# Fitting a minibinder to a Bacteroidales nucleotidyl transferase domain

How can a small helical protein hold a surface that is partly oily and partly charged? That was the problem posed by this polymerase nucleotidyl transferase domain-containing protein from Bacteroidales. Its site set aromatic and aliphatic side chains beside acidic ones, and a partner covering them would have to compensate any polar group it cut off from water.

The target sequence: MKQQIINKLRGFFSLQPIEKAWVFGSCSRGEETKDSDIDILVRFDSHARITLFKYAGMVEALSQLLHRKVDLVEEGQLKDFAVSSVDRDKILVYEREA

The starting binder, 83 residues long: MISREEFRRLYELVESRSDPASIAEAAAIAREGGVSPESFYRLLARELEDRLRRAELSPRERRRKQRLAVLLVRFYLAERRRQ

A model of the two together, with the target as the first chain:
């Protein structure tokens, strides 16, 4: 995964009520193409009030920022059969400092 | 102004189809009933959120509804650009 994309993600997430964010899927394995979706796993701040409209707005903003389709998945919403592979492949790209 | 029953029917059309055509069709009907497209997309998103809170959905169903929300936001933002 390109460092430029990671830097953009960190800058974006620093402005959001997000505690941690990871990249998984093809991008985390170095298998992405220019057309690959960017799969992101997030943990929101425990006190954050994330409306569906705000969630959707973040997805759209990220897609525009990265010029790629972004799939934003909240921790705990992964399909059961995908959990172990995501845990193995995920790469931490953002963590809010205490 | 559209009735609660009319709104429910439009919501269900959009949720079941979850495609741009159904959203545009529902918005046109709502507009004829005196609800601007901008307001209508916000109302749809609110209804979707309320249903997500009341239901114990599988992760797959929740993600499907989240994707519909992204589509609704896209329509909303496009409508704001027109103004």
């Amino acid at each position: 995964m390109k460092q430029q994309i990671i830097n953009k993600l960190r800058g974006f997430f620093s402005l959001q009520p997000i505690e941690k964010a990871w990249v998984f899927g093809s991008c985390s394995r170095g298998e992405e193409t220019k057309d690959s979706d960017i799969d992101i796993l997030v943990r929101f701040d425990s006190h954050a009030r994330i409306t569906l409209f705000k969630y959707a707005g973040m997805v759209e903003a990220l897609s525009q920022l990265l010029h790629r389709k972004v799939d934003l998945v909240e921790e705990g919403q992964l399909k059961d059969f995908a959990v172990s592979s995501v845990d193995r492949d995920k790469i931490l790209v953002y963590e809010r400092e205490a | 102004m559209i009735s609660r029953e009319e709104f429910r029917r439009l919501y269900e059309l959009v949720e079941s189809r979850s495609d741009p055509a159904s959203i545009a069709e529902a918005a046109a009907i709502a507009r004829e009933g005196g609800v601007s497209p901008e307001s209508f997309y916000r109302l749809l998103a609110r209804e979707l959120e309320d249903r997500l809170r009341r239901a114990e959905l599988s992760p797959r169903e929740r993600r499907r509804k989240q994707r519909l929300a992204v589509l609704l936001v896209r329509f909303y933002l496009a409508e704001r650009r027109r103004q």

Every structure and outcome here was computed, with effects judged by comparing predicted interfaces, and nothing was measured. Each variant was built on the best design so far, the incumbent, and compared with it. The first incumbent was the starting binder, which could not be placed reliably on the target.

## A45T+Q66I+R74N

The first variant, A45T+Q66I+R74N, scored below the starting binder. It changed one position in the binder's third helix and two in its fourth. Neither design docked convincingly, so contacts could not explain the difference.

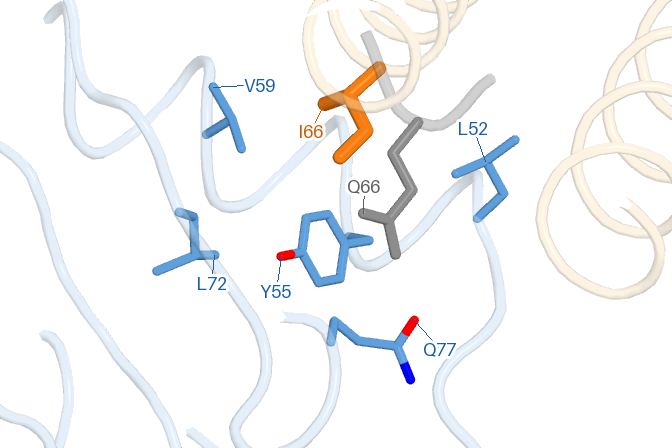
Q66I near target Tyr55, Val59 and Leu72, with the old side chain in gray, the new one in orange and target residues in blue. In every panel, a dashed line is a polar contact in that particular model; the description keeps to bonds found in a majority of the models.

## A69I

A69I was expected to reduce affinity. It replaced a methyl group in the fourth helix with a branched hydrocarbon, but the binder's placement remained uncertain and the cause unclear.

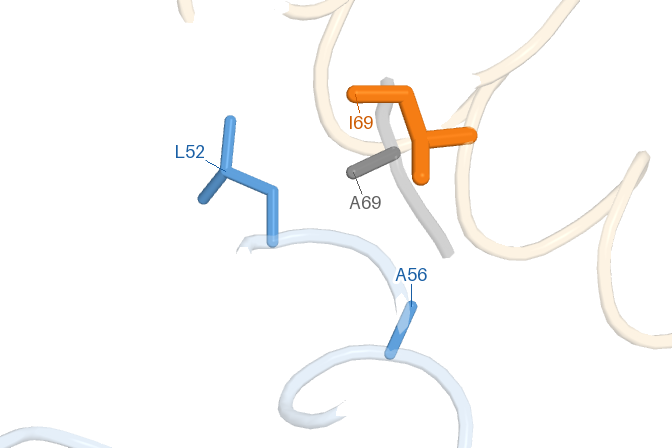
A69I with target Leu52 and Ala56.

## A69L

A69L also scored below the starting binder. Leucine branches farther from the backbone than isoleucine and generally suits helices better, yet again there was no dependable complex to interpret.

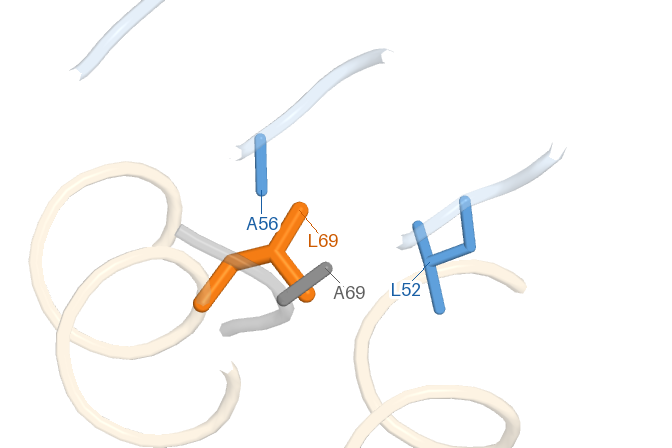
A69L with target Leu52 and Ala56.

## R62H

R62H was expected to enhance affinity greatly and became the incumbent. With histidine at this position in the fourth helix, the binder took up a well-defined pose. His62 hydrogen-bonded to the target's Asp71, Gln77 and the backbone of Leu72, while resting against Val73 and Gln77. A compact ring that can both donate and accept hydrogen bonds plausibly fitted these closely spaced partners better than a long, flexible arginine.

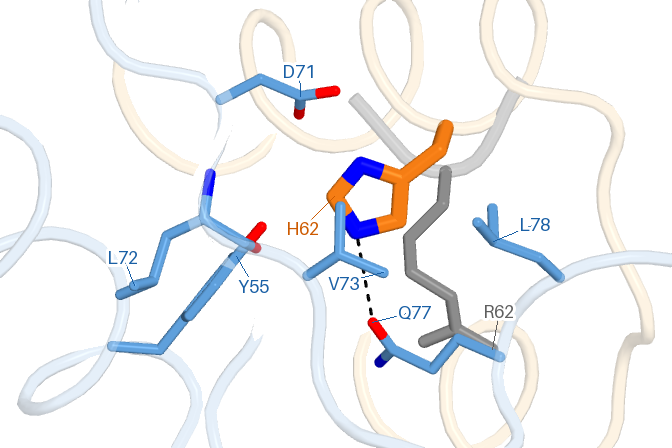
R62H with target Asp71, Leu72, Val73 and Gln77, the old binder superimposed on the new pose.

## E49R+A69G+Y76R

E49R+A69G+Y76R was expected to be a much weaker binder. In the third helix, Glu49 had hydrogen-bonded to the backbone of target Leu52; arginine reached the backbone of Ile50 instead and formed a salt bridge with target Glu74. Binder Ala69 had nestled against target Leu52 and Tyr55, whereas glycine only grazed Leu52 and Ala56. Arg76 kept the tyrosine's contact with target Phe53.

Elsewhere, binder Gln66 lost its hold on target Tyr55. Poorer packing may have outweighed the new salt bridge, though no single mutation could be blamed.

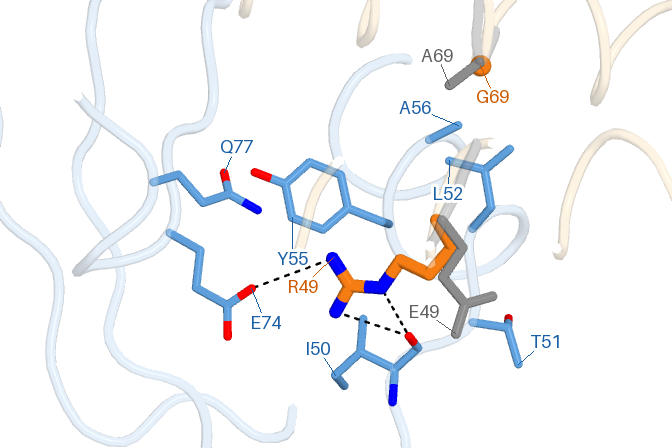
E49R and A69G with target Ile50, Leu52, Tyr55, Ala56 and Glu74.

## H62F

With H62F, predicted affinity fell sharply. The binder no longer had a trustworthy placement. Phenylalanine offered a ring but no side-chain hydrogen bonds to target Asp71, Gln77 or the Leu72 backbone, suggesting that aromatic character alone was insufficient here.

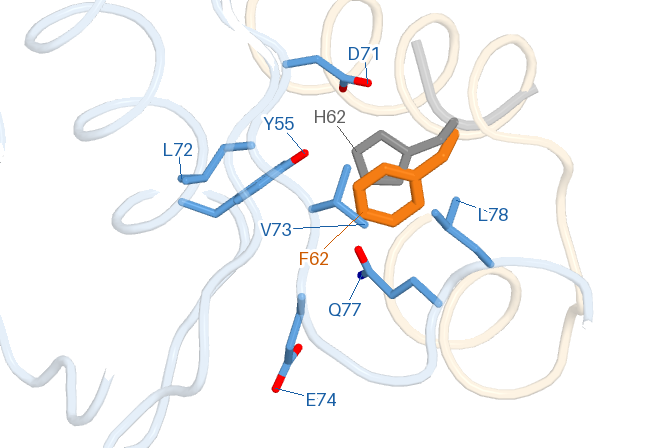
H62F with target Asp71, Leu72 and Gln77, the variant superimposed on the earlier pose.

## Y76L

Y76L scored below the incumbent. Tyr76, late in the fourth helix, had lain against target Phe53, which leucine hardly reached. The binder moved, and its loop residue Leu57 lost backbone hydrogen bonds to target Gln77 and Lys79. The broad aromatic face may have helped steady the whole arrangement.

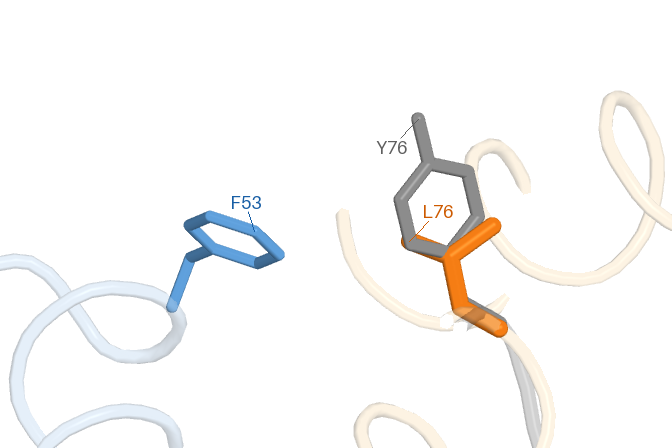
Y76L with target Phe53, the old binder superimposed on the new pose.

## E49M+E56D+H62R

E49M+E56D+H62R was expected to reduce affinity. Met49 traded a hydrogen bond for wider packing across target Ile50, Thr51, Leu52 and Tyr55. In the binder's loop, the shorter Asp56 nearly lost touch with target Lys79. Arg62 formed a salt bridge with target Asp71 but lacked histidine's bonds to Gln77 and Leu72, and the backbone bonds of binder Leu57 disappeared. Losing histidine was a likely contributor, although the mutations were not separated.

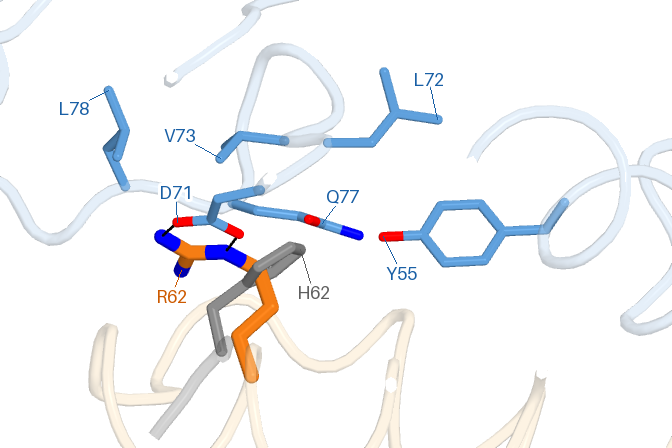
H62R with target Asp71, Leu72, Val73 and Gln77.

## P59R

P59R scored far above the incumbent and replaced it. At the start of the fourth helix, proline had simply touched target Ala82. Arginine lay against target Phe24 and Leu78 and formed salt bridges with Asp39 and Asp71, while binder His62 gained contact with Leu78. The gain probably came from using the whole side chain, with the hydrocarbon stem against nonpolar residues and the positive tip between carboxylates.

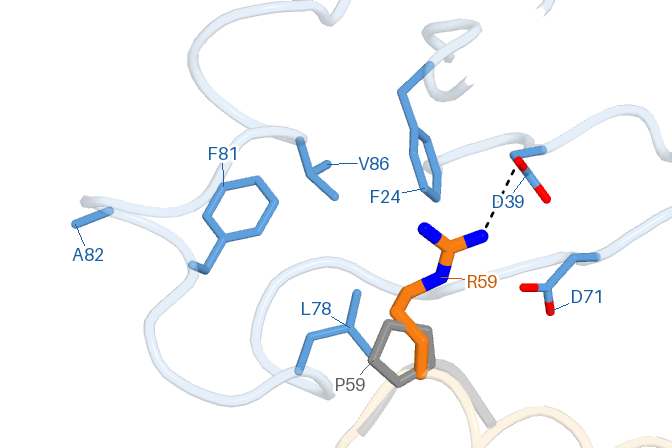
P59R with target Phe24, Asp39, Asp71, Leu78 and Ala82.

## H62Y

H62Y was expected to be a far weaker binder. Tyrosine hydrogen-bonded to target Tyr55 but gave up histidine's bonds to Asp71, Gln77 and the Leu72 backbone. Binder Leu57 lost its backbone bonds too. A hydroxyl at the end of a larger ring apparently could not reproduce histidine's geometry.

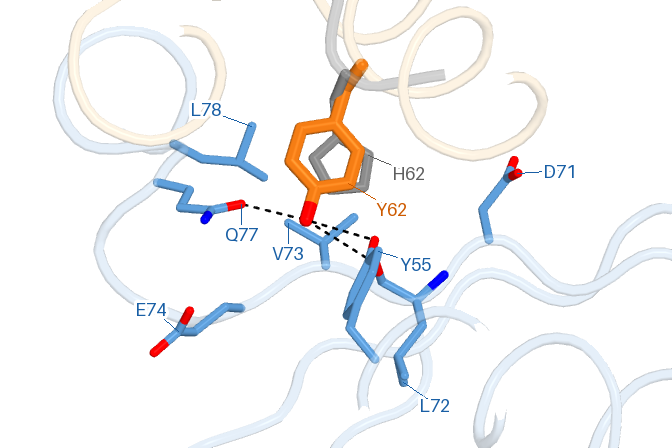
H62Y with target Tyr55, Asp71, Leu72 and Gln77.

## Y41F

Y41F scored far below the incumbent. Removing this hydroxyl in the third helix turned a glancing contact with target Phe53 into a fuller one, while binder His62 lost contact with target Leu78. These small changes did not account for so large a drop.

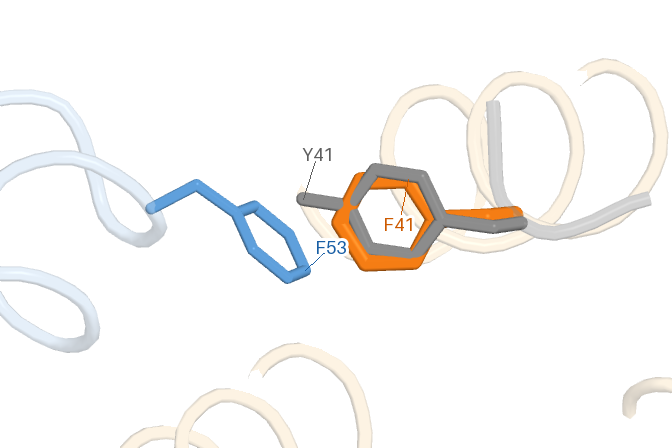
Y41F with target Phe53, the old binder superimposed on the new pose.

## H62R

H62R, now alone and with Arg59 present, was expected to reduce affinity greatly. Arginine only brushed target Gln77, and histidine's hydrogen bonds were gone. The binder repositioned, bringing its Arg42 and Ala45 against target Phe53 but losing the Leu57 backbone bonds and the contact between Arg59 and target Phe24. A positive charge near target Asp71 seemed no substitute for histidine's fit.

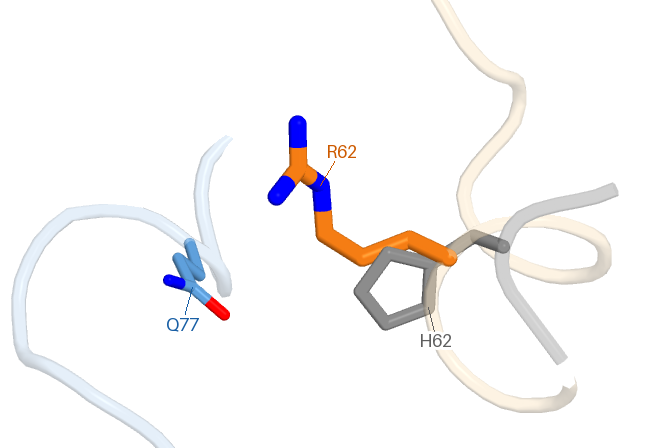
H62R with target Gln77, the old binder superimposed on the new pose.

## E61R

A much weaker binder was predicted for E61R. Glu61, in the fourth helix, had only skimmed target Lys79, and arginine found no lasting partner. Binder Arg59 lost its salt bridge to target Asp71, and binder Ala69 its contact with Tyr55. Reversing the charge near a lysine, in an already arginine-rich stretch, may have unsettled the neighboring interactions.

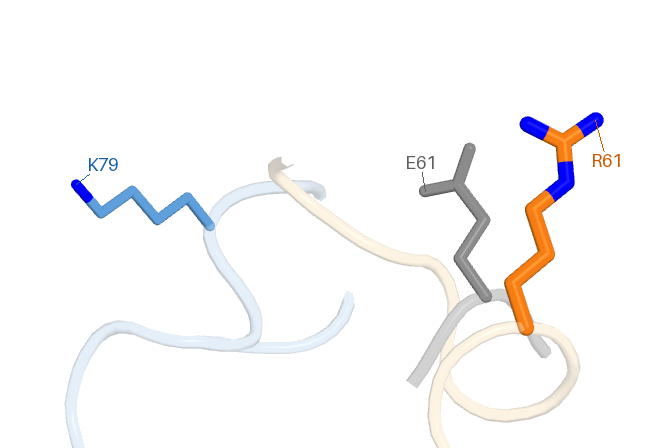
E61R with target Lys79.

## V73Y

V73Y scored about level with the incumbent and was not kept. Valine in the fourth helix had touched target Phe53 and Ala56, and tyrosine extended that to Gly57. Binder Ala45 also gained Phe53, but Ala69 and Val70 lost target Tyr55 and Glu60, respectively. The gains and losses may have cancelled.

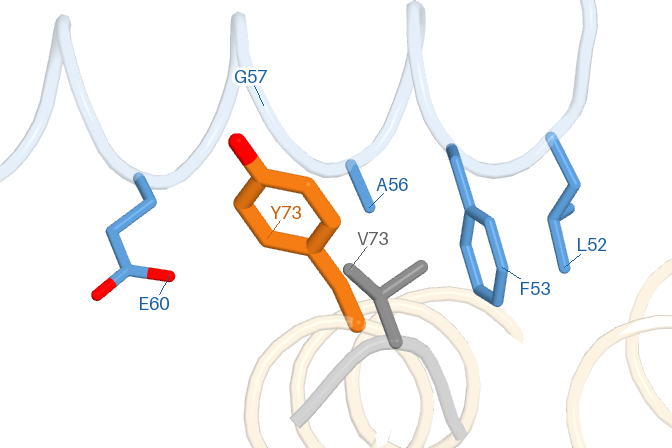
V73Y with target Phe53, Ala56 and Gly57.

## E56R

E56R was expected to leave affinity essentially unchanged. The new arginine kept the loop's contact with target Lys79 and added a salt bridge to Asp80. Such pairs often yield little when exposed to water, which may have been the case here. The incumbent stayed.

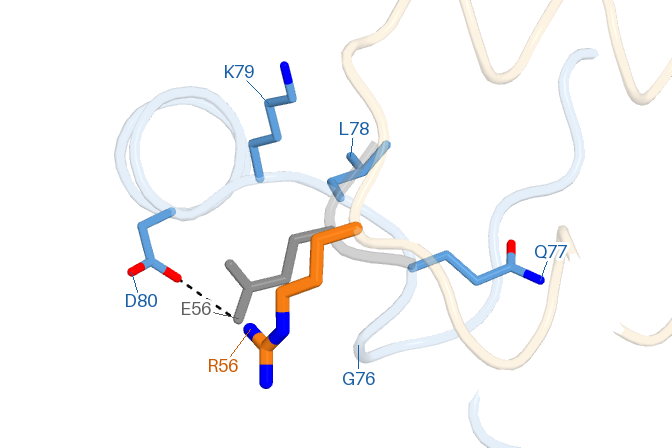
E56R with target Lys79 and Asp80.

## E49M+L52M+V73Y

E49M+L52M+V73Y was expected to enhance affinity, and all three mutations were carried forward. Glu49 gave up a salt bridge with target Arg49 and a hydrogen bond to the Leu52 backbone, leaving methionine against target Ile50 and Leu52. Binder Met52, also in the third helix, retained leucine's contact with target Tyr55 but not its backbone bond to Gln77. Tyr73 spread across target Phe53, Ala56, Gly57 and Glu60.

Binder Arg53 also gained a salt bridge with target Glu74. Flexible methionines may have adapted well to this nonpolar patch, but V73Y alone had been neutral and neither methionine was tested singly, so the credit belonged to the combination.

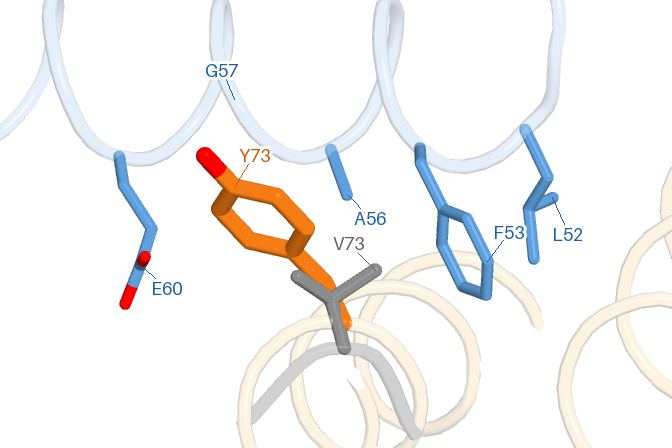
V73Y with target Phe53, Ala56, Gly57 and Glu60.

## Y73T

Y73T made no appreciable difference to predicted affinity, so tyrosine remained. Threonine preserved contact with target Phe53 and Ala56 while relinquishing Gly57 and Glu60. Together with the valine comparison, this suggested that the extra reach of tyrosine added little.

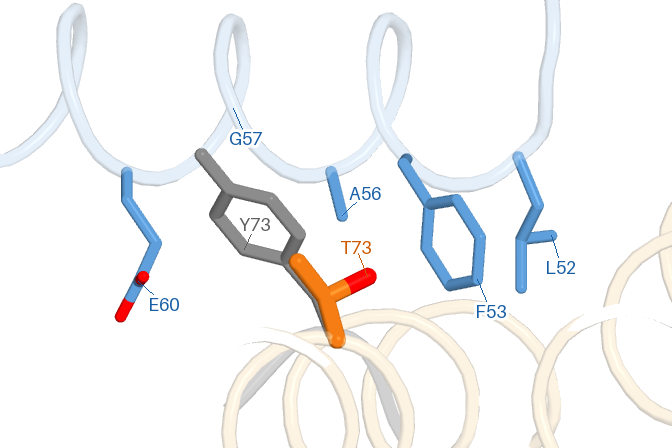
Y73T with target Phe53, Ala56, Gly57 and Glu60.

## A55F+H62V+Y76V

A55F+H62V+Y76V scored far below the incumbent. In the binder's loop, Ala55 had made a backbone hydrogen bond with target Gly76, whereas phenylalanine merely skirted Gln77. Val62 sat loosely among histidine's former neighbors, without its hydrogen bonds to target Tyr55, Asp71, Gln77 and Leu72. Val76 still touched target Phe53. The result agreed with the other replacements of His62, though all three mutations could have contributed.

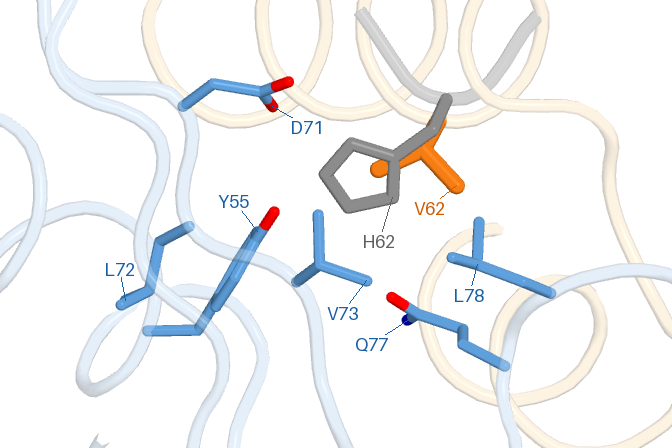
H62V with target Tyr55, Asp71, Leu72 and Gln77.

## A45L

A45L was expected to weaken binding substantially. Alanine in the third helix had fitted against target Leu52 and Phe53; leucine kept only Phe53. Although some neighbors found new contacts, binder Leu48 lost target Leu52, binder Met52 lost Tyr55, and Arg59 lost its salt bridge to Asp71. The larger side chain probably disturbed a close fit, with effects reaching across the interface.

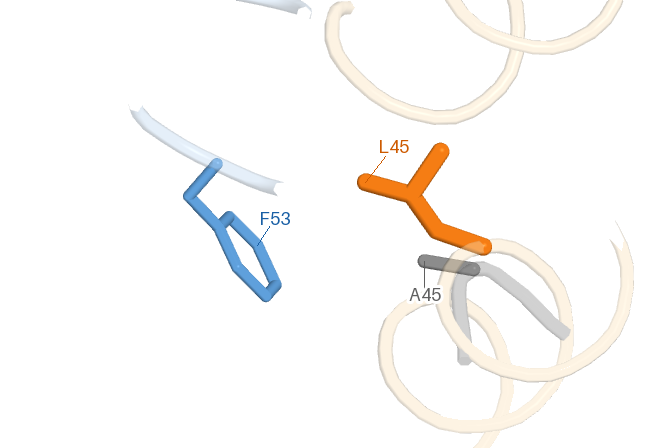
A45L with target Phe53, the old binder superimposed on the new pose.

## The final design

The best design overall carried E49M+L52M+P59R+H62R's reverse, R62H, together with V73Y: in full, E49M+L52M+P59R+R62H+V73Y. It scored far above the start, and its interface was predicted with confidence.

Its sequence: MISREEFRRLYELVESRSDPASIAEAAAIAREGGVSPESFYRLLARELMDRMRRAELSRREHRRKQRLAVLLYRFYLAERRRQ

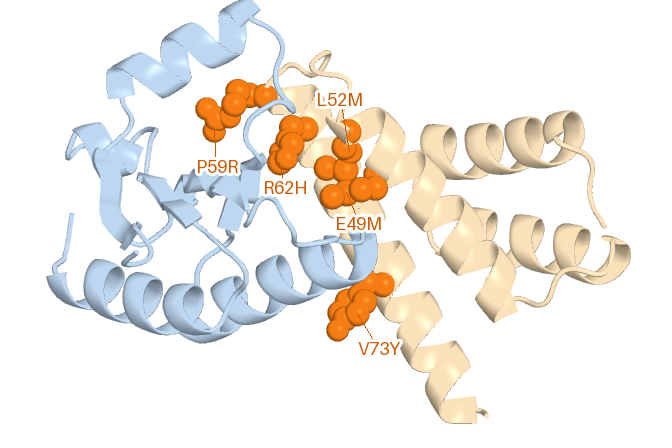
The final complex, with the target in pale blue, the binder in pale orange and side chains that differ from the start as orange spheres.

## What the predictions favored

Above all, the predictions favored histidine at binder position 62, hydrogen-bonding to target Tyr55, Asp71, Gln77 and the Leu72 backbone, and arginine at 59, meeting Phe24, Asp39 and Asp71. Around these anchors, binder Ala55 and Leu57 paired with the backbone of the target's loop, and Gln66 bonded to Tyr55. Binder Arg53, Arg63 and Arg74 met target Glu74, Asp71 and Glu60, respectively, although their individual value was not established.

Over the target's Leu52, Phe53 and Tyr55, the predictions favored a close nonpolar fit: small alanine at binder position 45, aromatic tyrosine at 76, and methionines at 49 and 52 as part of a combination. Ala69 also stayed, though its replacements were tested only without a reliable pose or alongside other mutations. Position 73 accepted valine, tyrosine or threonine, and position 56 either charge.

The changes to avoid were replacing His62, enlarging Ala45 to leucine, trading Tyr76 for leucine, reversing the charge of Glu61 and, for unclear reasons, removing the hydroxyl of Tyr41. An added contact or salt bridge was not enough to raise predicted affinity, and mutations that disrupted the bonds of His62, Arg59 or Leu57 consistently lowered it.